Side-chain swaps in a minibinder against a Finegoldia sugar diacid recognition protein

The target was a sugar diacid recognition protein from Finegoldia, possibly just one domain of it. The site was a largely helical surface mixing hydrophobic and charged side chains, and the binder was an 80-residue minibinder.

Target sequence: MRISDHTAKMIVEKLKDVIDYDLNFFDQEGYIIYSTNSKRIGTYHEAAKECVVQNKTIFVDNEREYVGAKKGINIPVTIDGEIIAVIGITGNKDEVMKYGNIIKKMTEILVKEQLVEKNRLKKKDMNKYLFESLINELDDYGLYRYLETEDEKFVIVGRNSDNRFLLKDSDQIYKILENNLSNNFVYSVFYGEIVILANNVDKIIIKKKLEKIRNQIHDVIDSRVYFGISGSFKIINEFKKNYDNCLVALDWLDNLQRKDCVVDYSTLDMGILLGSIKKDRIKKFKEVVLKDISDEDYNIYKDLIKIYATNNQSITKCAEDLFVHKNTVQYRLNKLRDITGLDPRNVEDFIRLYLAFILN

Starting binder sequence: MKITLEELEEILDRLYAFLARERQHGRDGDDRGRFNREFFRFFFDSFDELDDLKPKFGNPPFFRFFFEFLFHIFFRFFFH

Here is the predicted structure of the unmutated complex.
Amino acid sequence: MRISDHTAKMIVEKLKDVIDYDLNFFDQEGYIIYSTNSKRIGTYHEAAKECVVQNKTIFVDNEREYVGAKKGINIPVTIDGEIIAVIGITGNKDEVMKYGNIIKKMTEILVKEQLVEKNRLKKKDMNKYLFESLINELDDYGLYRYLETEDEKFVIVGRNSDNRFLLKDSDQIYKILENNLSNNFVYSVFYGEIVILANNVDKIIIKKKLEKIRNQIHDVIDSRVYFGISGSFKIINEFKKNYDNCLVALDWLDNLQRKDCVVDYSTLDMGILLGSIKKDRIKKFKEVVLKDISDEDYNIYKDLIKIYATNNQSITKCAEDLFVHKNTVQYRLNKLRDITGLDPRNVEDFIRLYLAFILN
Amino acid sequence: MKITLEELEEILDRLYAFLARERQHGRDGDDRGRFNREFFRFFFDSFDELDDLKPKFGNPPFFRFFFEFLFHIFFRFFFH
Repeated sequence: MRISDHTAKMIVEKLKDVIDYDLNFFDQEGYIIYSTNSKRIGTYHEAAKECVVQNKTIFVDNEREYVGAKKGINIPVTIDGEIIAVIGITGNKDEVMKYGNIIKKMTEILVKEQLVEKNRLKKKDMNKYLFESLINELDDYGLYRYLETEDEKFVIVGRNSDNRFLLKDSDQIYKILENNLSNNFVYSVFYGEIVILANNVDKIIIKKKLEKIRNQIHDVIDSRVYFGISGSFKIINEFKKNYDNCLVALDWLDNLQRKDCVVDYSTLDMGILLGSIKKDRIKKFKEVVLKDISDEDYNIYKDLIKIYATNNQSITKCAEDLFVHKNTVQYRLNKLRDITGLDPRNVEDFIRLYLAFILN
Repeated sequence: MKITLEELEEILDRLYAFLARERQHGRDGDDRGRFNREFFRFFFDSFDELDDLKPKFGNPPFFRFFFEFLFHIFFRFFFH
């Protein structure tokens, strides 16, 4: 690894009018990357190469000691035990040494922070590629071998009200995930969805973390998030199945306009079926069953059927809840039958009407 | 002048140690809040220390460069 030309240039340019000494950055081969004296860029300096070879500060008191040398110091810049550059400062040792030490430490801090960010971005890209491979069931065992354990796993998928997060928000969402999720989680913002794989984490802990994440996304991006959680699994090849089950859980919320923020697929019964129906099929079903109901009357009959369902098809209890006489309820049920051809008092007809009114 | 440069170097040593400790610990929402409070305290303590050094420092352009470096590191942790 080597210091970038941009970083070396930036440091030298900021300092050239600030200190009274010539400042040079060398590569590991002893060549100047950047200098306060532009004529010296690209030239070889033996003292800098010797600084790398010995892995210590080289002082030049006699310029005859090294080819290309000027009186001064050459200080190694080190990241994780490896020399990435050499700092050269021309001048008397006692005058320049403290400046050299400060510039070294600033450079090491800056480059280390750049490296940590680069590695974070590589991990982010690897996670996205990992999920692409798992969702598409690609055979890349080197990529997910570390997940081939007997540990309990869960898949989580997150969506906003519009089903997809904006591309511009992906980096902020990823940072929120990163700040809340430990190394037991693999996570990405994958094509506008939050995708999380929890490995060896208790479901109660997962749900607590999702609540914190949901609140932070709302606060930072002004976006409401809905999460679907899969059932438990152990074999990583079942990732795709469990990812799809999260989508069914989320589609169940959307198809019935439910306000639950987190849905656990393993608790669903009817939701397995109702969450699997595509929107175009729902639209067609509603058109067939409710085609003759006017837009003006739609909500009246929807409310009637929902109250009738809640009261277990009891006309008397339905009338009490509606604050009307039971003759009024009977009249409305008869009118709905005449419009649709389906009698709400008949169980099979009621099921058709009920589903047509609750699905969206 | 020479003493003042040693004081700036000590600030960098503390910054390096702080950043190394934070990189070694896993973070979640609770840990992130603690990190933010600790970094704000380090930041304000360091700038209070620099304010005390400012009248004594013999190279104001270098002091300004050092100040801007610290401020840059602070903003990378809070403003990305």

In the starting model, the binder's first helix lay along the target's helix from Lys98 to Val116. Its third helix set phenylalanines against target Ile102, Met106 and Ile109 and the neighbouring stretch from Lys14 to Ile19. All structures were predicted, and every binding outcome was computed from them rather than measured. Each design was compared with the best so far, called the parent.

Design 1. Introducing Asp28Gln into the binder left its predicted affinity essentially unchanged. Asp28, in the first helix, had rested against target Asn180 and formed a salt bridge with target Lys209, whereas the neutral glutamine made no lasting contact. That ion pair apparently contributed little, as is common where water competes for the charges. The parent was retained.

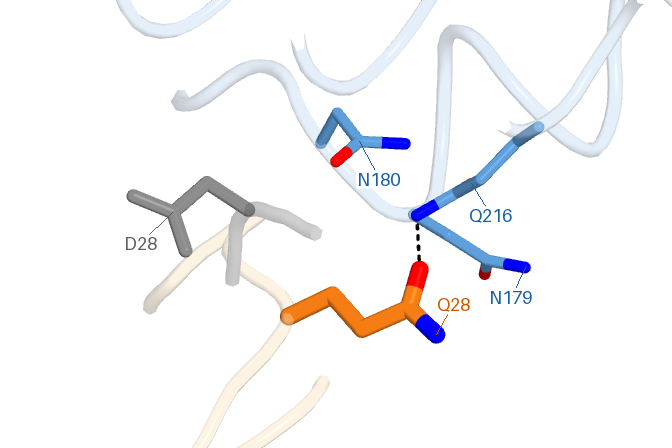
Asp28Gln with target Asn179, Asn180 and Gln216, the old binder overlaid on the new pose; in the close-ups, old side chains are gray, new ones orange and target residues blue. Here and below, any dashes link polar atoms that lie close in one sampled model; the text goes by what most predictions agree on, which may be fewer bonds.

Design 2. Variant His80Asp was predicted to preserve affinity. The binder's last residue, His80, had hydrogen-bonded to target Lys175; aspartate made a backbone hydrogen bond and a salt bridge with that lysine. Although the charges were complementary, a chain end may be too mobile to profit from the pairing. The swap was not kept.

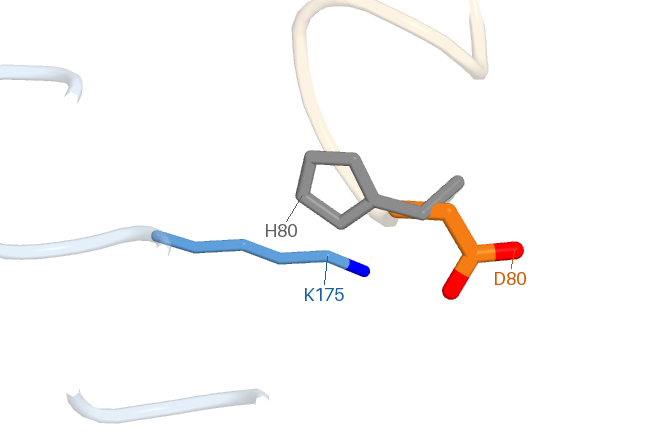
His80Asp with target Lys175.

Design 3. As a variant of the parent, Leu5Phe was modelled as a stronger binder. Near the start of the first helix, phenylalanine packed against target Lys98, Tyr99 and Ile102, just as leucine had. Binder Glu9 moved its packing from target Lys105 to Ile102, and binder Glu6 lost its packing and salt bridge with target Lys98. The broader ring plausibly covered this patch more fully, outweighing the lost ion pair. This design became the parent.

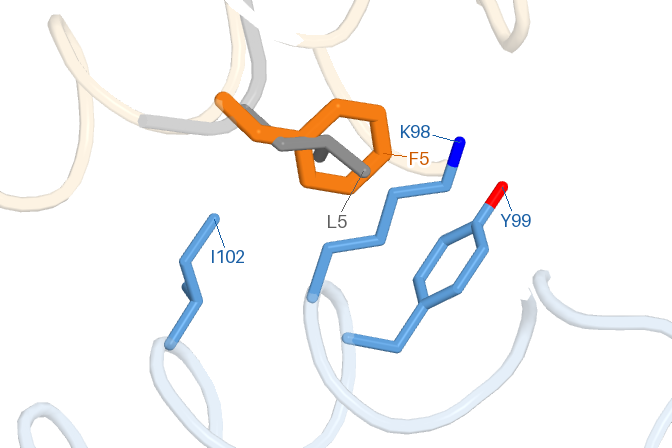
Leu5Phe with target Lys98, Tyr99 and Ile102.

Design 4. With Arg23Trp in the binder, affinity was expected to rise. Arg23, further along the first helix, had packed on target Lys112 and Val116 and formed a salt bridge with Glu113, but its positive charge sat close to that of Lys112. Tryptophan packed on all of these and hydrogen-bonded to Glu113, while binder Leu19 lost contact with that glutamate. Relief of the repulsion and added nonpolar surface probably both helped. The swap was carried forward.

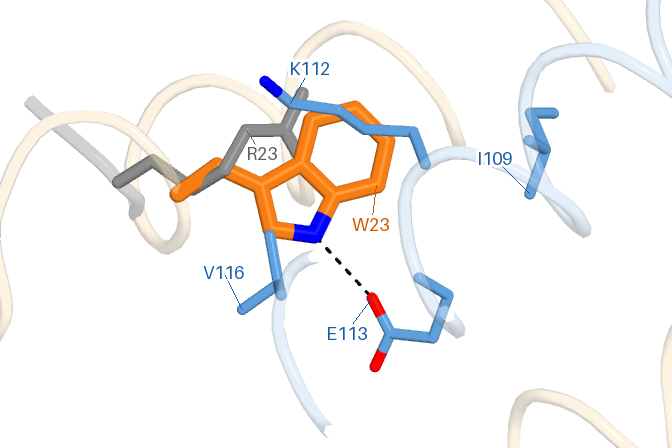
Arg23Trp with target Ile109, Lys112, Glu113 and Val116.

Design 5. Introducing Ile3Ser and His25Glu together increased the predicted affinity. Position 3, in the binder's opening loop, made no stable target contact before or after. In the first helix, His25 had made none either, and Glu25 only grazed target Asn183. Elsewhere, binder Tyr16 gained packing on target Glu108 and Lys112, and binder Leu19 on Ile109, while binder Pro61 left target Val18. The swapped residues' own contacts did not explain the gain, and neither swap could be credited alone. Both passed into the new parent.

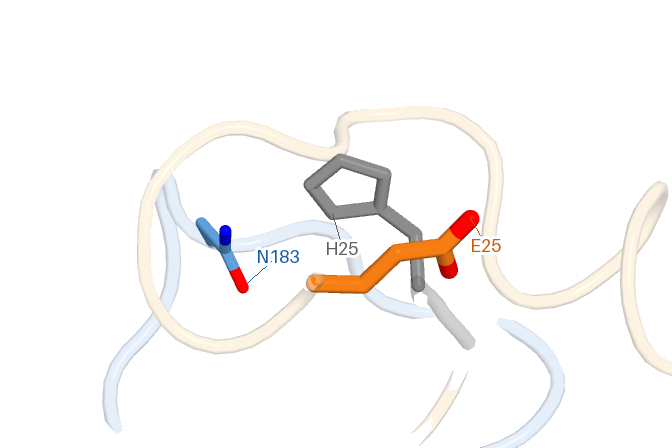
His25Glu with target Asn183.

Design 6. The variant combining Asp28Arg and Arg32Met was computed to be affinity-preserving. Asp28 by now only brushed target Asn183, and its replacement found no consistent partner. Arg32, in the second helix, had packed on target Glu178 near the like charge of Lys123; methionine removed that repulsion and packed on Asn179 instead. Binder Asp13 lost its packing on target Lys105. These changes were either minor or offsetting, and neither swap was kept.

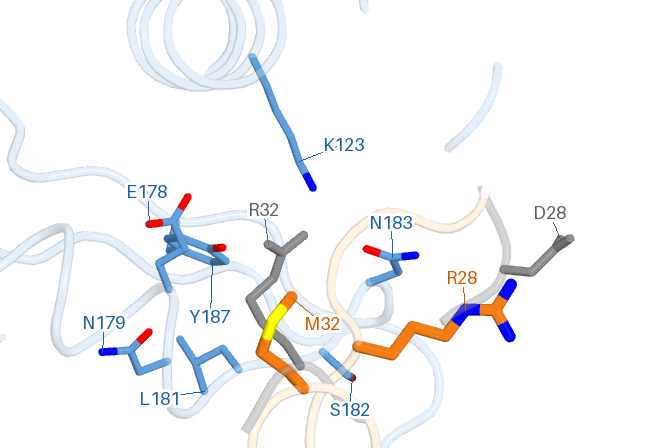
Arg32Met and Asp28Arg with target Lys123, Glu178, Asn179 and Asn183 among the residues drawn.

Design 7. Relative to the parent, Leu8Glu was predicted to be a far weaker binder. Leu8, in the first helix, had packed on target Ile102; with glutamate, the complex could no longer be modelled with confidence. A carboxylate is costly to bury against a hydrocarbon side chain, which probably disrupted the interface or the binder's own packing. The swap was discarded.

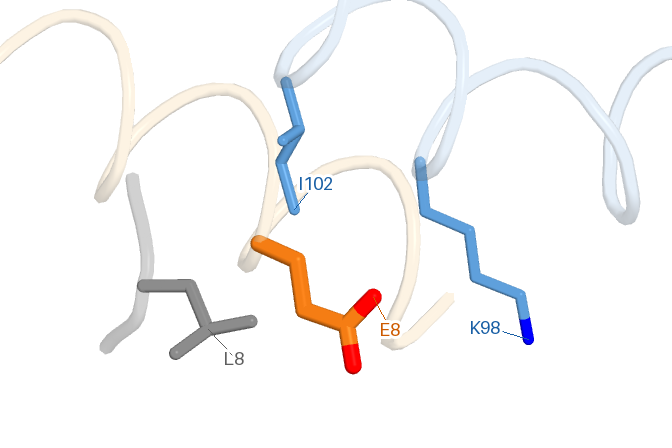
Leu8Glu, overlaid on the parent's pose, with target Lys98 and Ile102.

Design 8. With Glu22Leu in the binder, affinity was expected to hold steady. Both side chains packed from the first helix onto target Val116. Binder Glu9 regained packing on target Lys105, and binder Ile73 lost contact with target Ile109. Leucine might seem the better match for valine, but glutamate's methylene groups may already have sufficed. The parent stood.

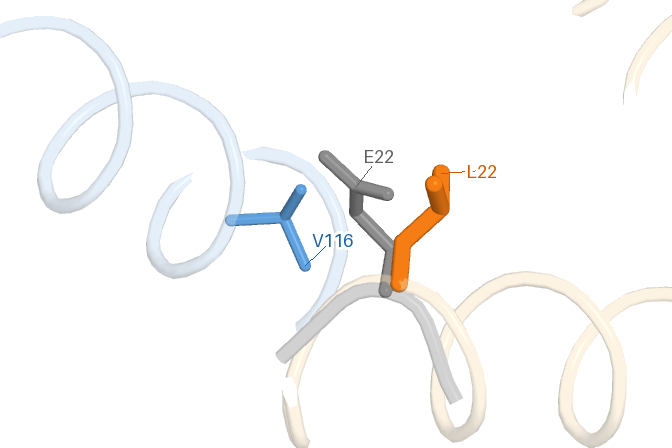
Glu22Leu with target Val116.

Design 9. Introducing Phe5Met and Phe66Val decreased the predicted affinity. Met5 kept the contacts with target Lys98, Tyr99 and Ile102. In the third helix, Phe66 had spanned target Ile102 and Met106, but the shorter valine reached only Met106. Binder Trp23 gained packing on target Glu113, whereas binder Glu9 lost its salt bridge to Lys105 and binder Leu19 left Ile109 and Glu113. Removing the rings probably loosened the hydrophobic packing, although the blame could not be apportioned. Neither swap was retained.

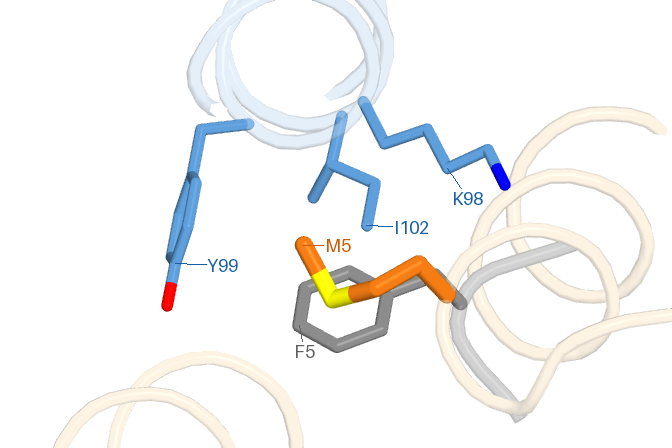
Phe5Met with target Lys98, Tyr99 and Ile102.

Design 10. The variant pairing Phe62Tyr with Phe77Ile was computed to lower affinity sharply. Phe62, in the third helix, had nestled among target Leu15, Val18, Ile19, Tyr99 and Ile102; tyrosine kept only Tyr99. Later in that helix, Phe77 had made a backbone hydrogen bond to target Lys175, whereas isoleucine merely skimmed Glu113. Binder Phe5 and Leu8 lost target Ile102 and binder Leu19 lost Glu113, though binder Phe65 gained Val18. A hydroxyl that fitted poorly in a nonpolar pocket was a likely cause, but the swaps were not tested separately. Both were dropped.

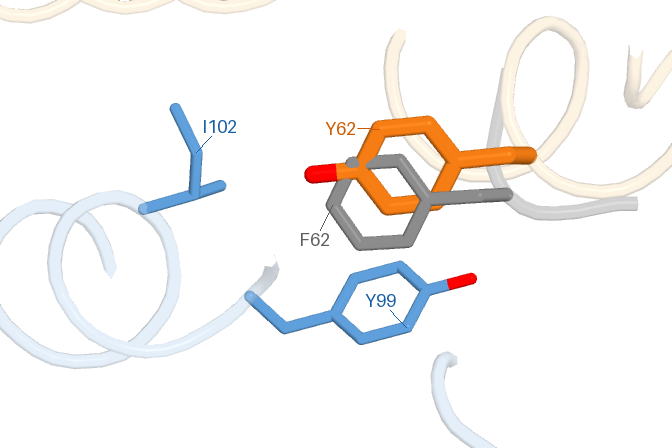
Phe62Tyr with target Tyr99 and Ile102, the old binder overlaid on the new pose.

Design 11. As a variant of the parent, Phe77Tyr was modelled as an equally effective binder. Tyrosine gave up the backbone hydrogen bond to target Lys175 and instead packed on and hydrogen-bonded to Glu113, a suitable hydroxyl acceptor. The pose shifted: binder Trp23 also engaged target Glu113 and binder Pro61 regained Val18, while binder Leu12, Asp13 and Tyr16 lost packing on Ile109, Lys105 and Glu108, respectively. Gains and losses seemed to cancel, and the parent remained.

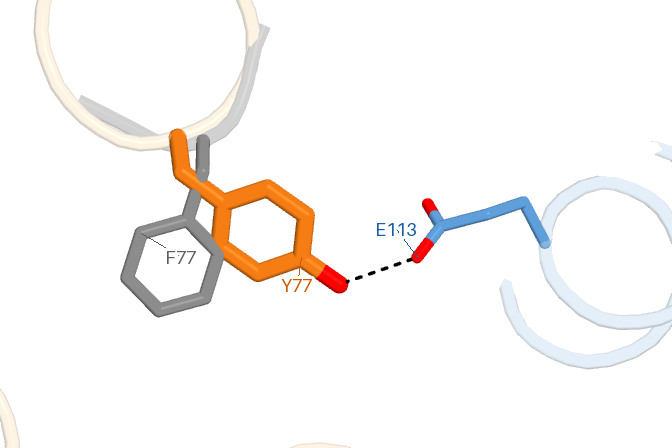
Phe77Tyr with target Glu113, the old binder overlaid on the new pose.

Design 12. With Phe66Tyr in the binder, little change in affinity was expected. Tyrosine still spanned target Ile102 and Met106, suggesting that the ring served the same purpose and its hydroxyl could be accommodated. The binder shifted, its Trp23 and Pro61 gaining target Glu113 and Val18, its Leu12 losing Met106 and Ile109, and its Tyr16 losing Glu108. The swap was not adopted.

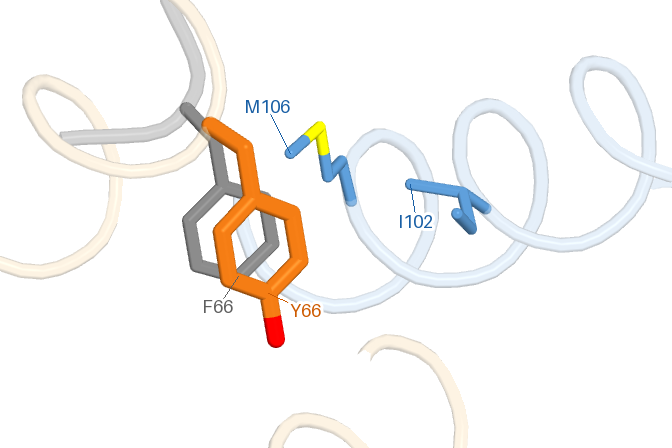
Phe66Tyr with target Ile102 and Met106.

Design 13. Introducing Ile73Val left the predicted affinity about the same. Ile73, in the third helix, had packed on target Ile109; valine, one carbon smaller, only lightly touched Ile109 and Glu113. The contact was probably dispensable because other binder residues also covered Ile109. The parent was kept.

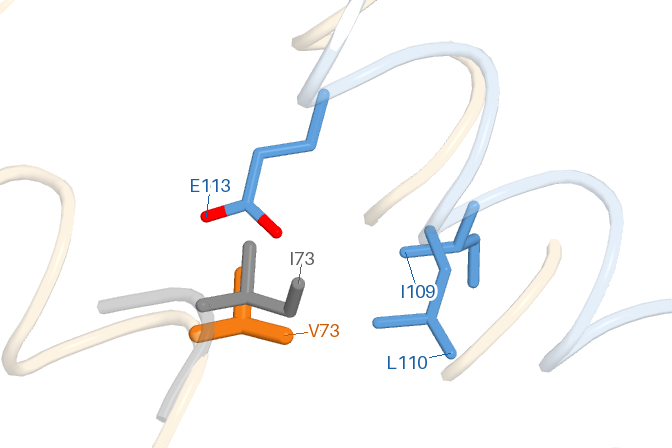
Ile73Val with target Ile109, Leu110 and Glu113.

Design 14. Variant Tyr16Asp was predicted to preserve affinity. Tyr16, in the first helix, had lain across target Glu108, Ile109 and Lys112; aspartate kept Ile109 and formed a salt bridge with Lys112. Binder Trp23 gained a hydrogen bond to target Asp80, binder Ile73 and Arg76 gained packing on target Glu113, and binder Asp13 lost packing on Lys105. These new interactions may have compensated for the missing ring. The swap was not carried forward.

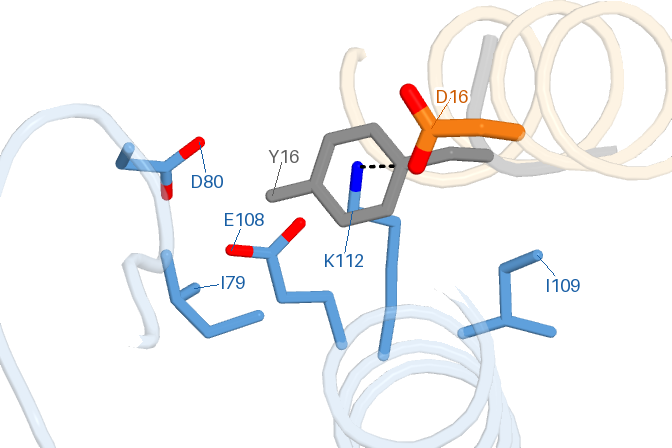
Tyr16Asp with target Glu108, Ile109 and Lys112 among the residues drawn.

The best overall was design 5, carrying Ile3Ser, Leu5Phe, Arg23Trp and His25Glu. It was predicted to bind far better than the starting binder, with a confidently modelled interface.

Final binder sequence: MKSTFEELEEILDRLYAFLAREWQEGRDGDDRGRFNREFFRFFFDSFDELDDLKPKFGNPPFFRFFFEFLFHIFFRFFFH

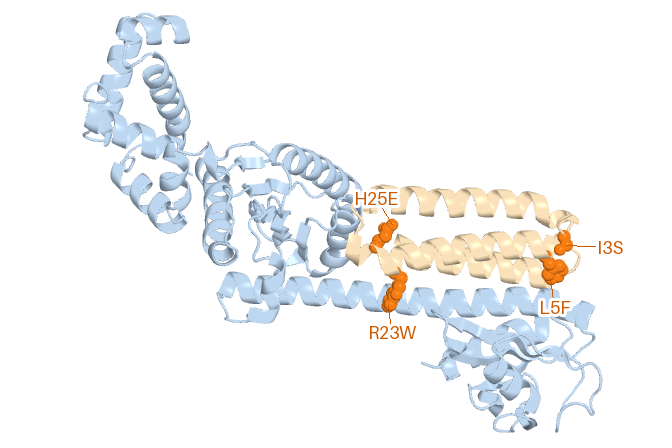
The whole final complex, with the target in pale blue, the binder in pale orange and side chains that differ from the start as orange spheres.

For this target, the predictions favored hydrophobic coverage of Ile102, Met106 and Ile109, supplied by binder Leu8, Leu12, Phe66 and Phe69, with Phe62 and Phe65 extending it to target Leu15. They preferred large aromatics at either end of the binder's first helix: phenylalanine over leucine at 5, against target Lys98 and Tyr99, and tryptophan over arginine at 23, against target Lys112 and Val116. Binder Glu9 and Asp13 complemented target Lys105, and binder Arg76 paired with Glu113, although salt bridges gained or lost at 16, 28 and 80 made little net difference. Binder positions 22 and 73 also tolerated the swaps tried, and 66 and 77 accepted tyrosine. The predictions argued most clearly against an acidic side chain at binder position 8 and, on the evidence of paired swaps only, against replacing the rings at both 5 and 66 or combining tyrosine at 62 with isoleucine at 77.